The site on ATPase P poses a mixed chemical problem: charged side chains lie beside aliphatic ones and histidines, spread over helices, a loop and strands. An antibody has to cover the nonpolar surface without burying a charge that has no partner.

Target sequence: MIKVNIPERGTVELKYLVLDFNGTLALDGVIFPEVLPLLEEIAKKIKIYTLTADTFGTAREQTIHLPVILHTLKSNFHTREKGEFVKKLGEKNVIAIGNGKNDLEMLKRAEIGIGVLGDEGCATEIFQVADLIVPGIRQGLELLLYPKRLVATLRR

Starting antibody Fv: VH: QVQLVQSGAEVKKPGASVKVSCKASGYNFTDHYINWMRQAPGQGLEWMGWIDPNDGYTTYADKFQGRVTFTLDTSISTAYMELSRLRSDDTAVYYCARGGKAYGPEPVTLEIWGQGTLVTVSS VL: DVVMTQSPLSLPVTLGQPASISCRSSQSPFQYSDISVLHWYLQKPGQSPQLLIYLGSRRASGVPDRFSGSGSGTDFTLKISRVEAEDVGVYYCMQFLGLKSTFGQGTKLEIK

Every complex here is computed, as is every effect on binding, and nothing is measured. Numbering runs sequentially along each chain, with antibody residues marked heavy or light. Each round edits the template, the best design so far, and is compared with it.

## Round 1: light 96 and 97

Carrying light Phe96 to Trp and light Leu97 to Val, the binder is predicted to attach less firmly. Light Phe96 rests against target Glu61 and Ile64, while light Leu97 only grazes Glu61. The larger ring may crowd that spot, but the variant has no reliable pose and the two edits cannot be separated.

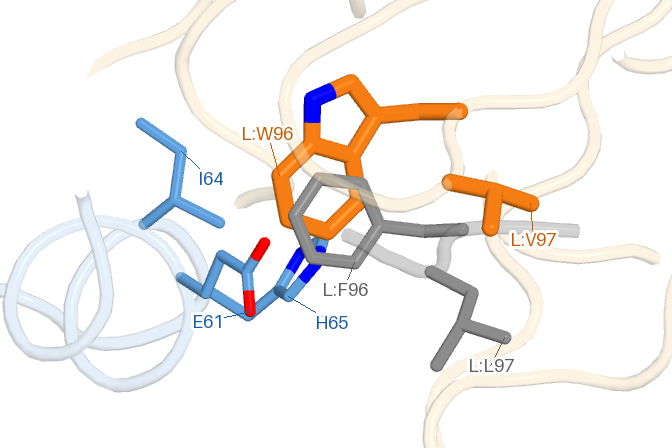
Light Phe96 to Trp and Leu97 to Val near target Glu61, Ile64 and His65, with old side chains gray, new ones orange and target residues blue. These views use one predicted model apiece and draw its polar contacts as dashes; a bond that most other predictions lack is treated as absent in the text.

## Round 2: light 32 and 58

With light Tyr32 to Asn and light Arg58 to Tyr, predicted binding is much worse. Light Tyr32 lies against target His65 and Leu66, and light Arg58 just reaches target Glu40. A small amide probably cannot replace the ring's surface, though the variant's placement is too uncertain to tell.

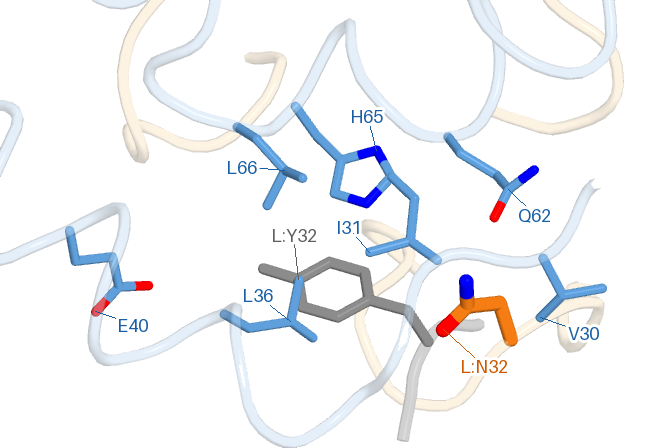
Light Tyr32 to Asn, overlaid on the earlier pose, near target Leu36, Gln62, His65 and Leu66.

## Round 3: heavy 52

After heavy Asp52 to Asn, the binder is expected to hold on more loosely than the template. The aspartate forms a salt bridge with target Arg60. No dependable pose emerges, but Asn is almost the same size, which points to the lost charge.

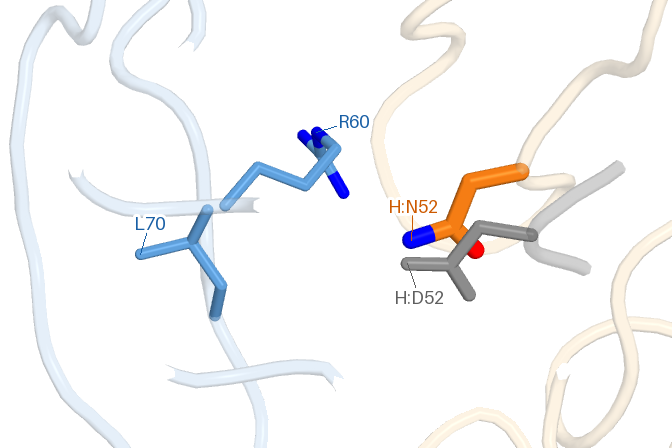
Heavy Asp52 to Asn beside target Arg60 and Leu70.

## Round 4: heavy 31 and light 30

The binder carrying heavy Asp31 to Val and light Phe30 to Leu is modelled as attaching less firmly. The first edit removes the salt-bridge partner of target Lys47, and the second removes a ring covering target Glu61, Gln62 and His65. Either could matter, and the new contacts are unresolved.

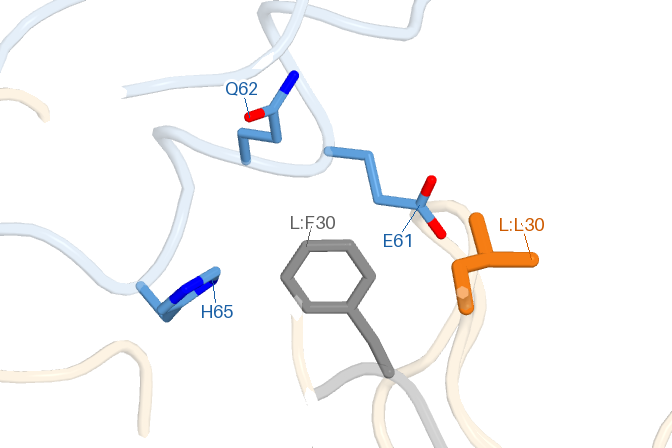
Light Phe30 to Leu, overlaid on the earlier pose, near target Glu61, Gln62 and His65.

## Round 5: heavy 54 and light 30

For heavy Asn54 to Val with light Phe30 to His, the computed verdict is weaker binding. Heavy Asn54 only brushes target Ile69, Leu70 and His71. Light Phe30 has more contact to lose, so a more polar ring there may be the cost, but without a trustworthy pose neither edit can be singled out.

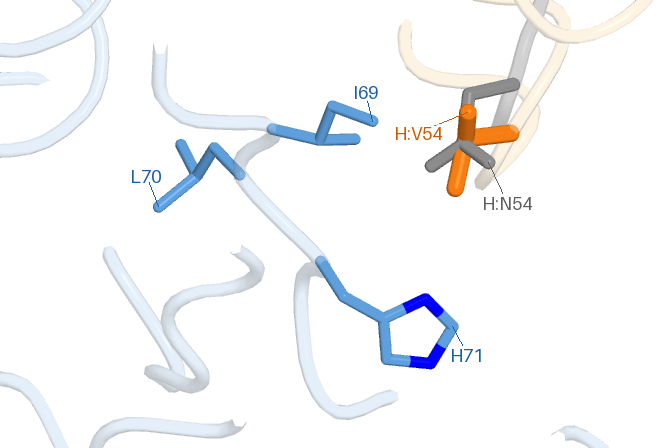
Heavy Asn54 to Val beside target Ile69, Leu70 and His71.

## Round 6: heavy 55 and light 96

After heavy Asp55 to Gly and light Phe96 to Asp, the predicted hold is far looser. Heavy Asp55 pairs with target Arg60 and hydrogen-bonds to target Thr72, and Gly has no side chain to offer. Light Asp96 would also bring an acid near target Glu61. Both are plausible penalties, although the variant cannot be placed with confidence.

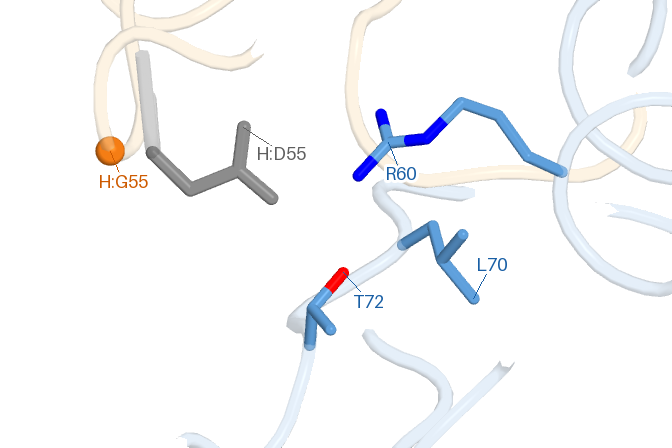
Heavy Asp55 to Gly, overlaid on the earlier pose, near target Arg60, Leu70 and Thr72.

## Round 7: heavy 33

Carrying heavy Tyr33 to Arg, the binder is expected to attach about as firmly as before. The tyrosine's hydrogen bond to target Arg60 goes, as does the contact of heavy Trp50 with that residue. The new arginine still leans on target Ile64, suggesting that this packing matters more than the hydrogen bond. The edit is not kept.

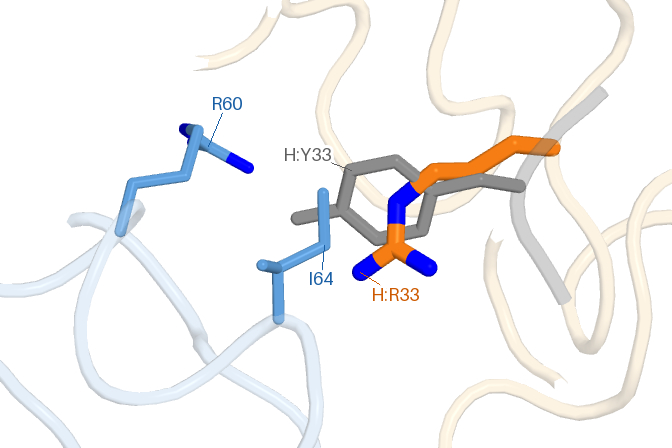
Heavy Tyr33 to Arg beside target Arg60 and Ile64.

## Round 8: heavy 55 and light 97

With heavy Asp55 to Pro and light Leu97 to Val, computed binding worsens sharply. Proline cannot reproduce the bonds to target Arg60 and Thr72 and may distort CDR-H2. The pose is uncertain, and the light edit near target Glu61 may contribute. The starting design is still the template.

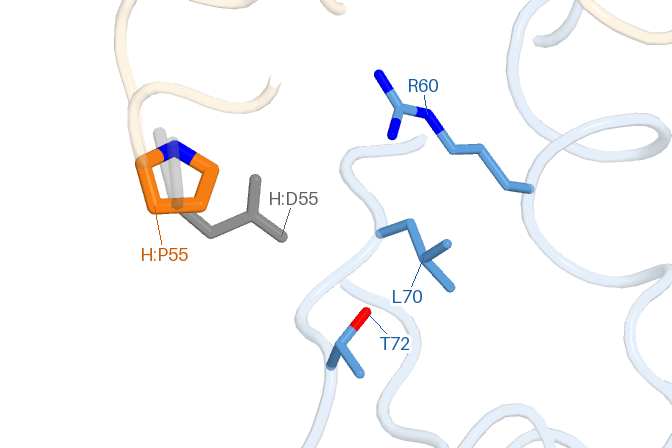
Heavy Asp55 to Pro beside target Arg60, Leu70 and Thr72.

## Round 9: heavy 54

After heavy Asn54 to Tyr, the binder is predicted to hold on far more tightly. Where Asn hardly reaches the target's strands, Tyr packs against target Tyr49, Ile69 and His71 and hydrogen-bonds to His71. A long aromatic side chain with a polar tip appears to suit this partly aromatic patch.

Elsewhere, light Ser33 meets target Pro33, and heavy Asp55 loses its hydrogen bond to target Thr72, so that bond seems dispensable. This variant becomes the template.

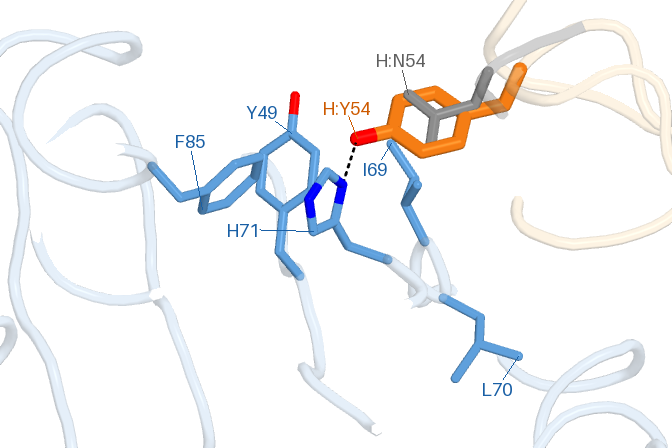
Heavy Asn54 to Tyr among target Tyr49, Ile69, His71 and Phe85.

## Round 10: heavy 52

Carrying heavy Asp52 to Glu, the binder attaches with about equal firmness in the model. The salt bridge to target Arg60 survives, and heavy Tyr33 gains a hydrogen bond to target His65. Taken with round 3, this suggests that charge matters more than length here. The template keeps Asp.

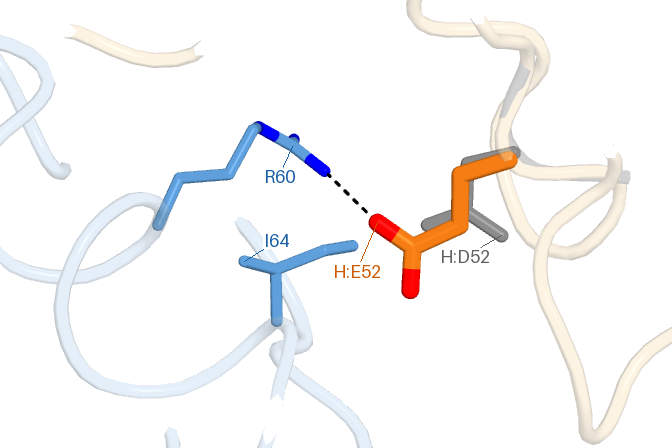
Heavy Asp52 to Glu beside target Arg60 and Ile64.

## Round 11: heavy 54

The predicted verdict on heavy Tyr54 to Val is much weaker binding. The contacts with target Tyr49, Ile69 and His71 disappear, and Val makes no lasting ones. Hydrophobicity alone seems insufficient when the side chain is too short to reach.

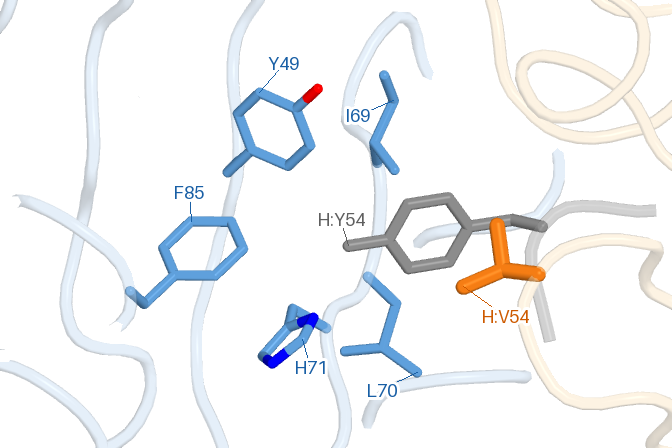
Heavy Tyr54 to Val among target Tyr49, Ile69, His71 and Phe85.

## Round 12: heavy 57

After heavy Tyr57 to Phe, the modelled hold is far looser than the template's. The tyrosine lies against target Arg60, and the variant yields no reliable pose. Only a hydroxyl is removed, and the known contacts do not explain so large a loss.

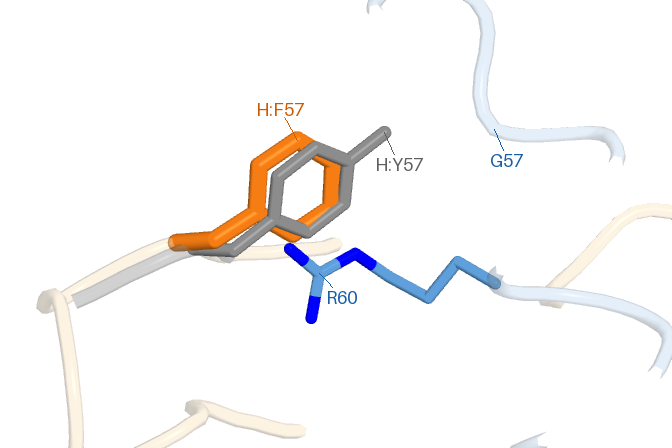
Heavy Tyr57 to Phe, overlaid on the earlier pose, near target Gly57 and Arg60.

## Round 13: heavy 103 and light 58

Carrying heavy Tyr103 to Phe and light Arg58 to Tyr, the binder is predicted to attach more firmly. In the current template, heavy Tyr103 touches target Lys45 and Ile46 and hydrogen-bonds to the Lys45 backbone. Phe instead settles on target Leu36 and Leu66, a nonpolar setting that plausibly suits it. Its backbone and that of heavy Ala102 hydrogen-bond to the backbone of target His65, while heavy Lys101 gains contact with Leu66.

The light edit gives up a salt bridge to target Glu40 and leaves no stable contact. The new contacts point to CDR-H3, but neither edit is tested alone. Both pass into the template.

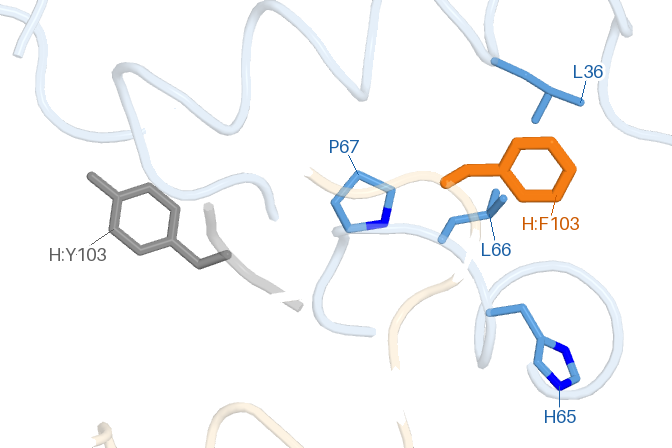
Heavy Tyr103 to Phe, with the old binder overlaid on the new pose, near target Leu36, His65, Leu66 and Pro67.

## Round 14: light 39

With light His39 to Leu, computed binding falls steeply. The histidine only skims target His65 and Leu makes no steady contact, yet the pose shifts. Heavy Trp50, Lys101 and Ala102 lose their links to target Arg60, Leu66 and His65, respectively. Heavy Glu106 and light Phe30 now meet target His65, and heavy Pro107 meets target Ile64, apparently without compensating. Light His39 may help hold CDR-H3 in position.

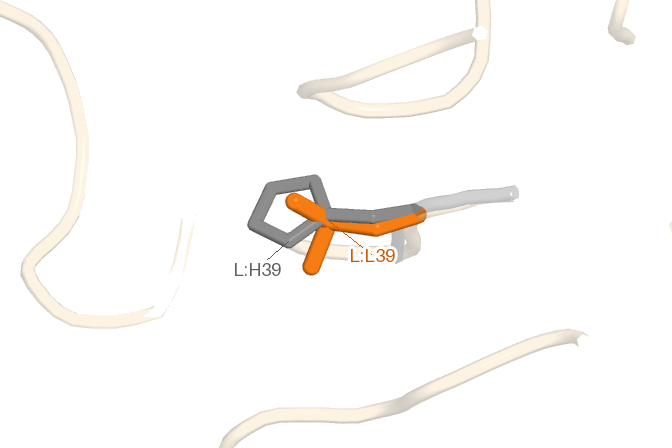
Light His39 to Leu, with the old binder overlaid on the new pose and no target residue near enough to draw.

## Round 15: light 98

After light Gly98 to Asn, the binder is expected to hold on more loosely. The backbone hydrogen bond to target Glu61 persists, so the contacts leave the loss unexplained. The loop may favor a conformation that glycine adopts more easily.

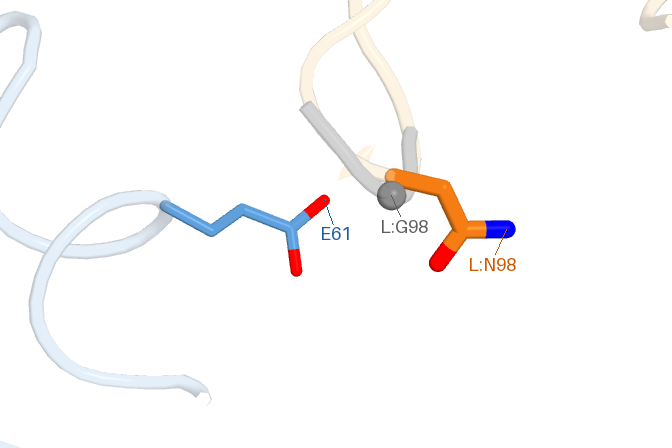
Light Gly98 to Asn beside target Glu61.

## Round 16: heavy 54 and light 32

Carrying heavy Tyr54 to Met and light Tyr32 to Leu, the binder is predicted to attach far less firmly. Heavy Met54 retains only the packing against target His71. Light Leu32 still touches target Leu36, Gln62 and Leu66, but loses the tyrosine's contact with His65 and its hydrogen bond to the Gln62 backbone. The pose also moves, parting heavy Lys101, Ala102 and Phe103 from target Leu66, His65 and Leu36, respectively. Either lost ring could be responsible.

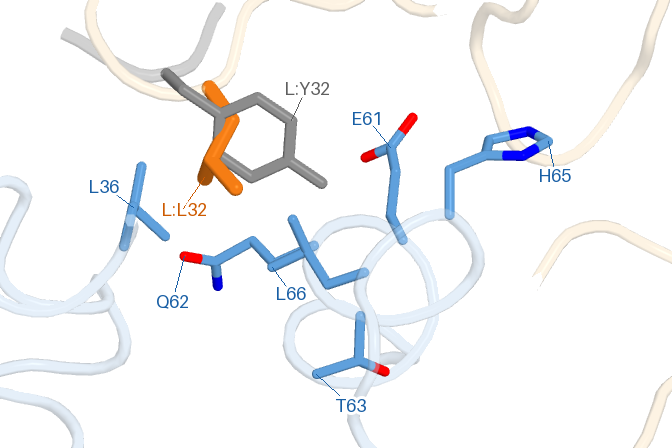
Light Tyr32 to Leu near target Leu36, Gln62, His65 and Leu66.

## What the predictions favor

The best design comes from round 13 and carries heavy Asn54 to Tyr, heavy Tyr103 to Phe and light Arg58 to Tyr. It is predicted to bind far better than the start, with a confidently modelled interface.

Its sequence: VH: QVQLVQSGAEVKKPGASVKVSCKASGYNFTDHYINWMRQAPGQGLEWMGWIDPYDGYTTYADKFQGRVTFTLDTSISTAYMELSRLRSDDTAVYYCARGGKAFGPEPVTLEIWGQGTLVTVSS VL: DVVMTQSPLSLPVTLGQPASISCRSSQSPFQYSDISVLHWYLQKPGQSPQLLIYLGSYRASGVPDRFSGSGSGTDFTLKISRVEAEDVGVYYCMQFLGLKSTFGQGTKLEIK

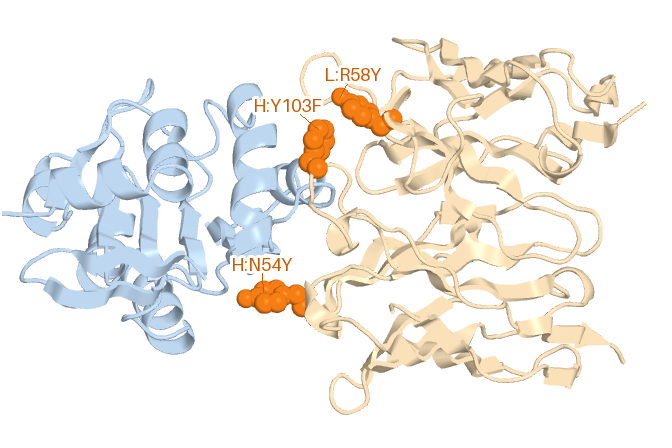
The final complex, with the target pale blue, the binder pale orange and side chains that differ from the start as orange spheres.

The predictions favor a tyrosine at heavy 54, long enough to cover target Tyr49, Ile69 and His71. Around target Arg60, they favor Asp or Glu at heavy 52, Asp at heavy 55 and Tyr at heavy 57. Rings at heavy 103 and light 32 cover target Leu36 and Leu66, those at light 30 and 96 lie along the stretch from target Glu61 to His65, and heavy Asp31 pairs with target Lys47. Support for these five positions, as for heavy 55, comes only from paired edits.

Heavy 33 tolerates Arg, which keeps the contact with target Ile64. The predictions argue against neutralizing the acids facing Arg60, trading interface rings for smaller or aliphatic side chains, and treating light His39 or Gly98 as free to change because they make little side-chain contact with the target.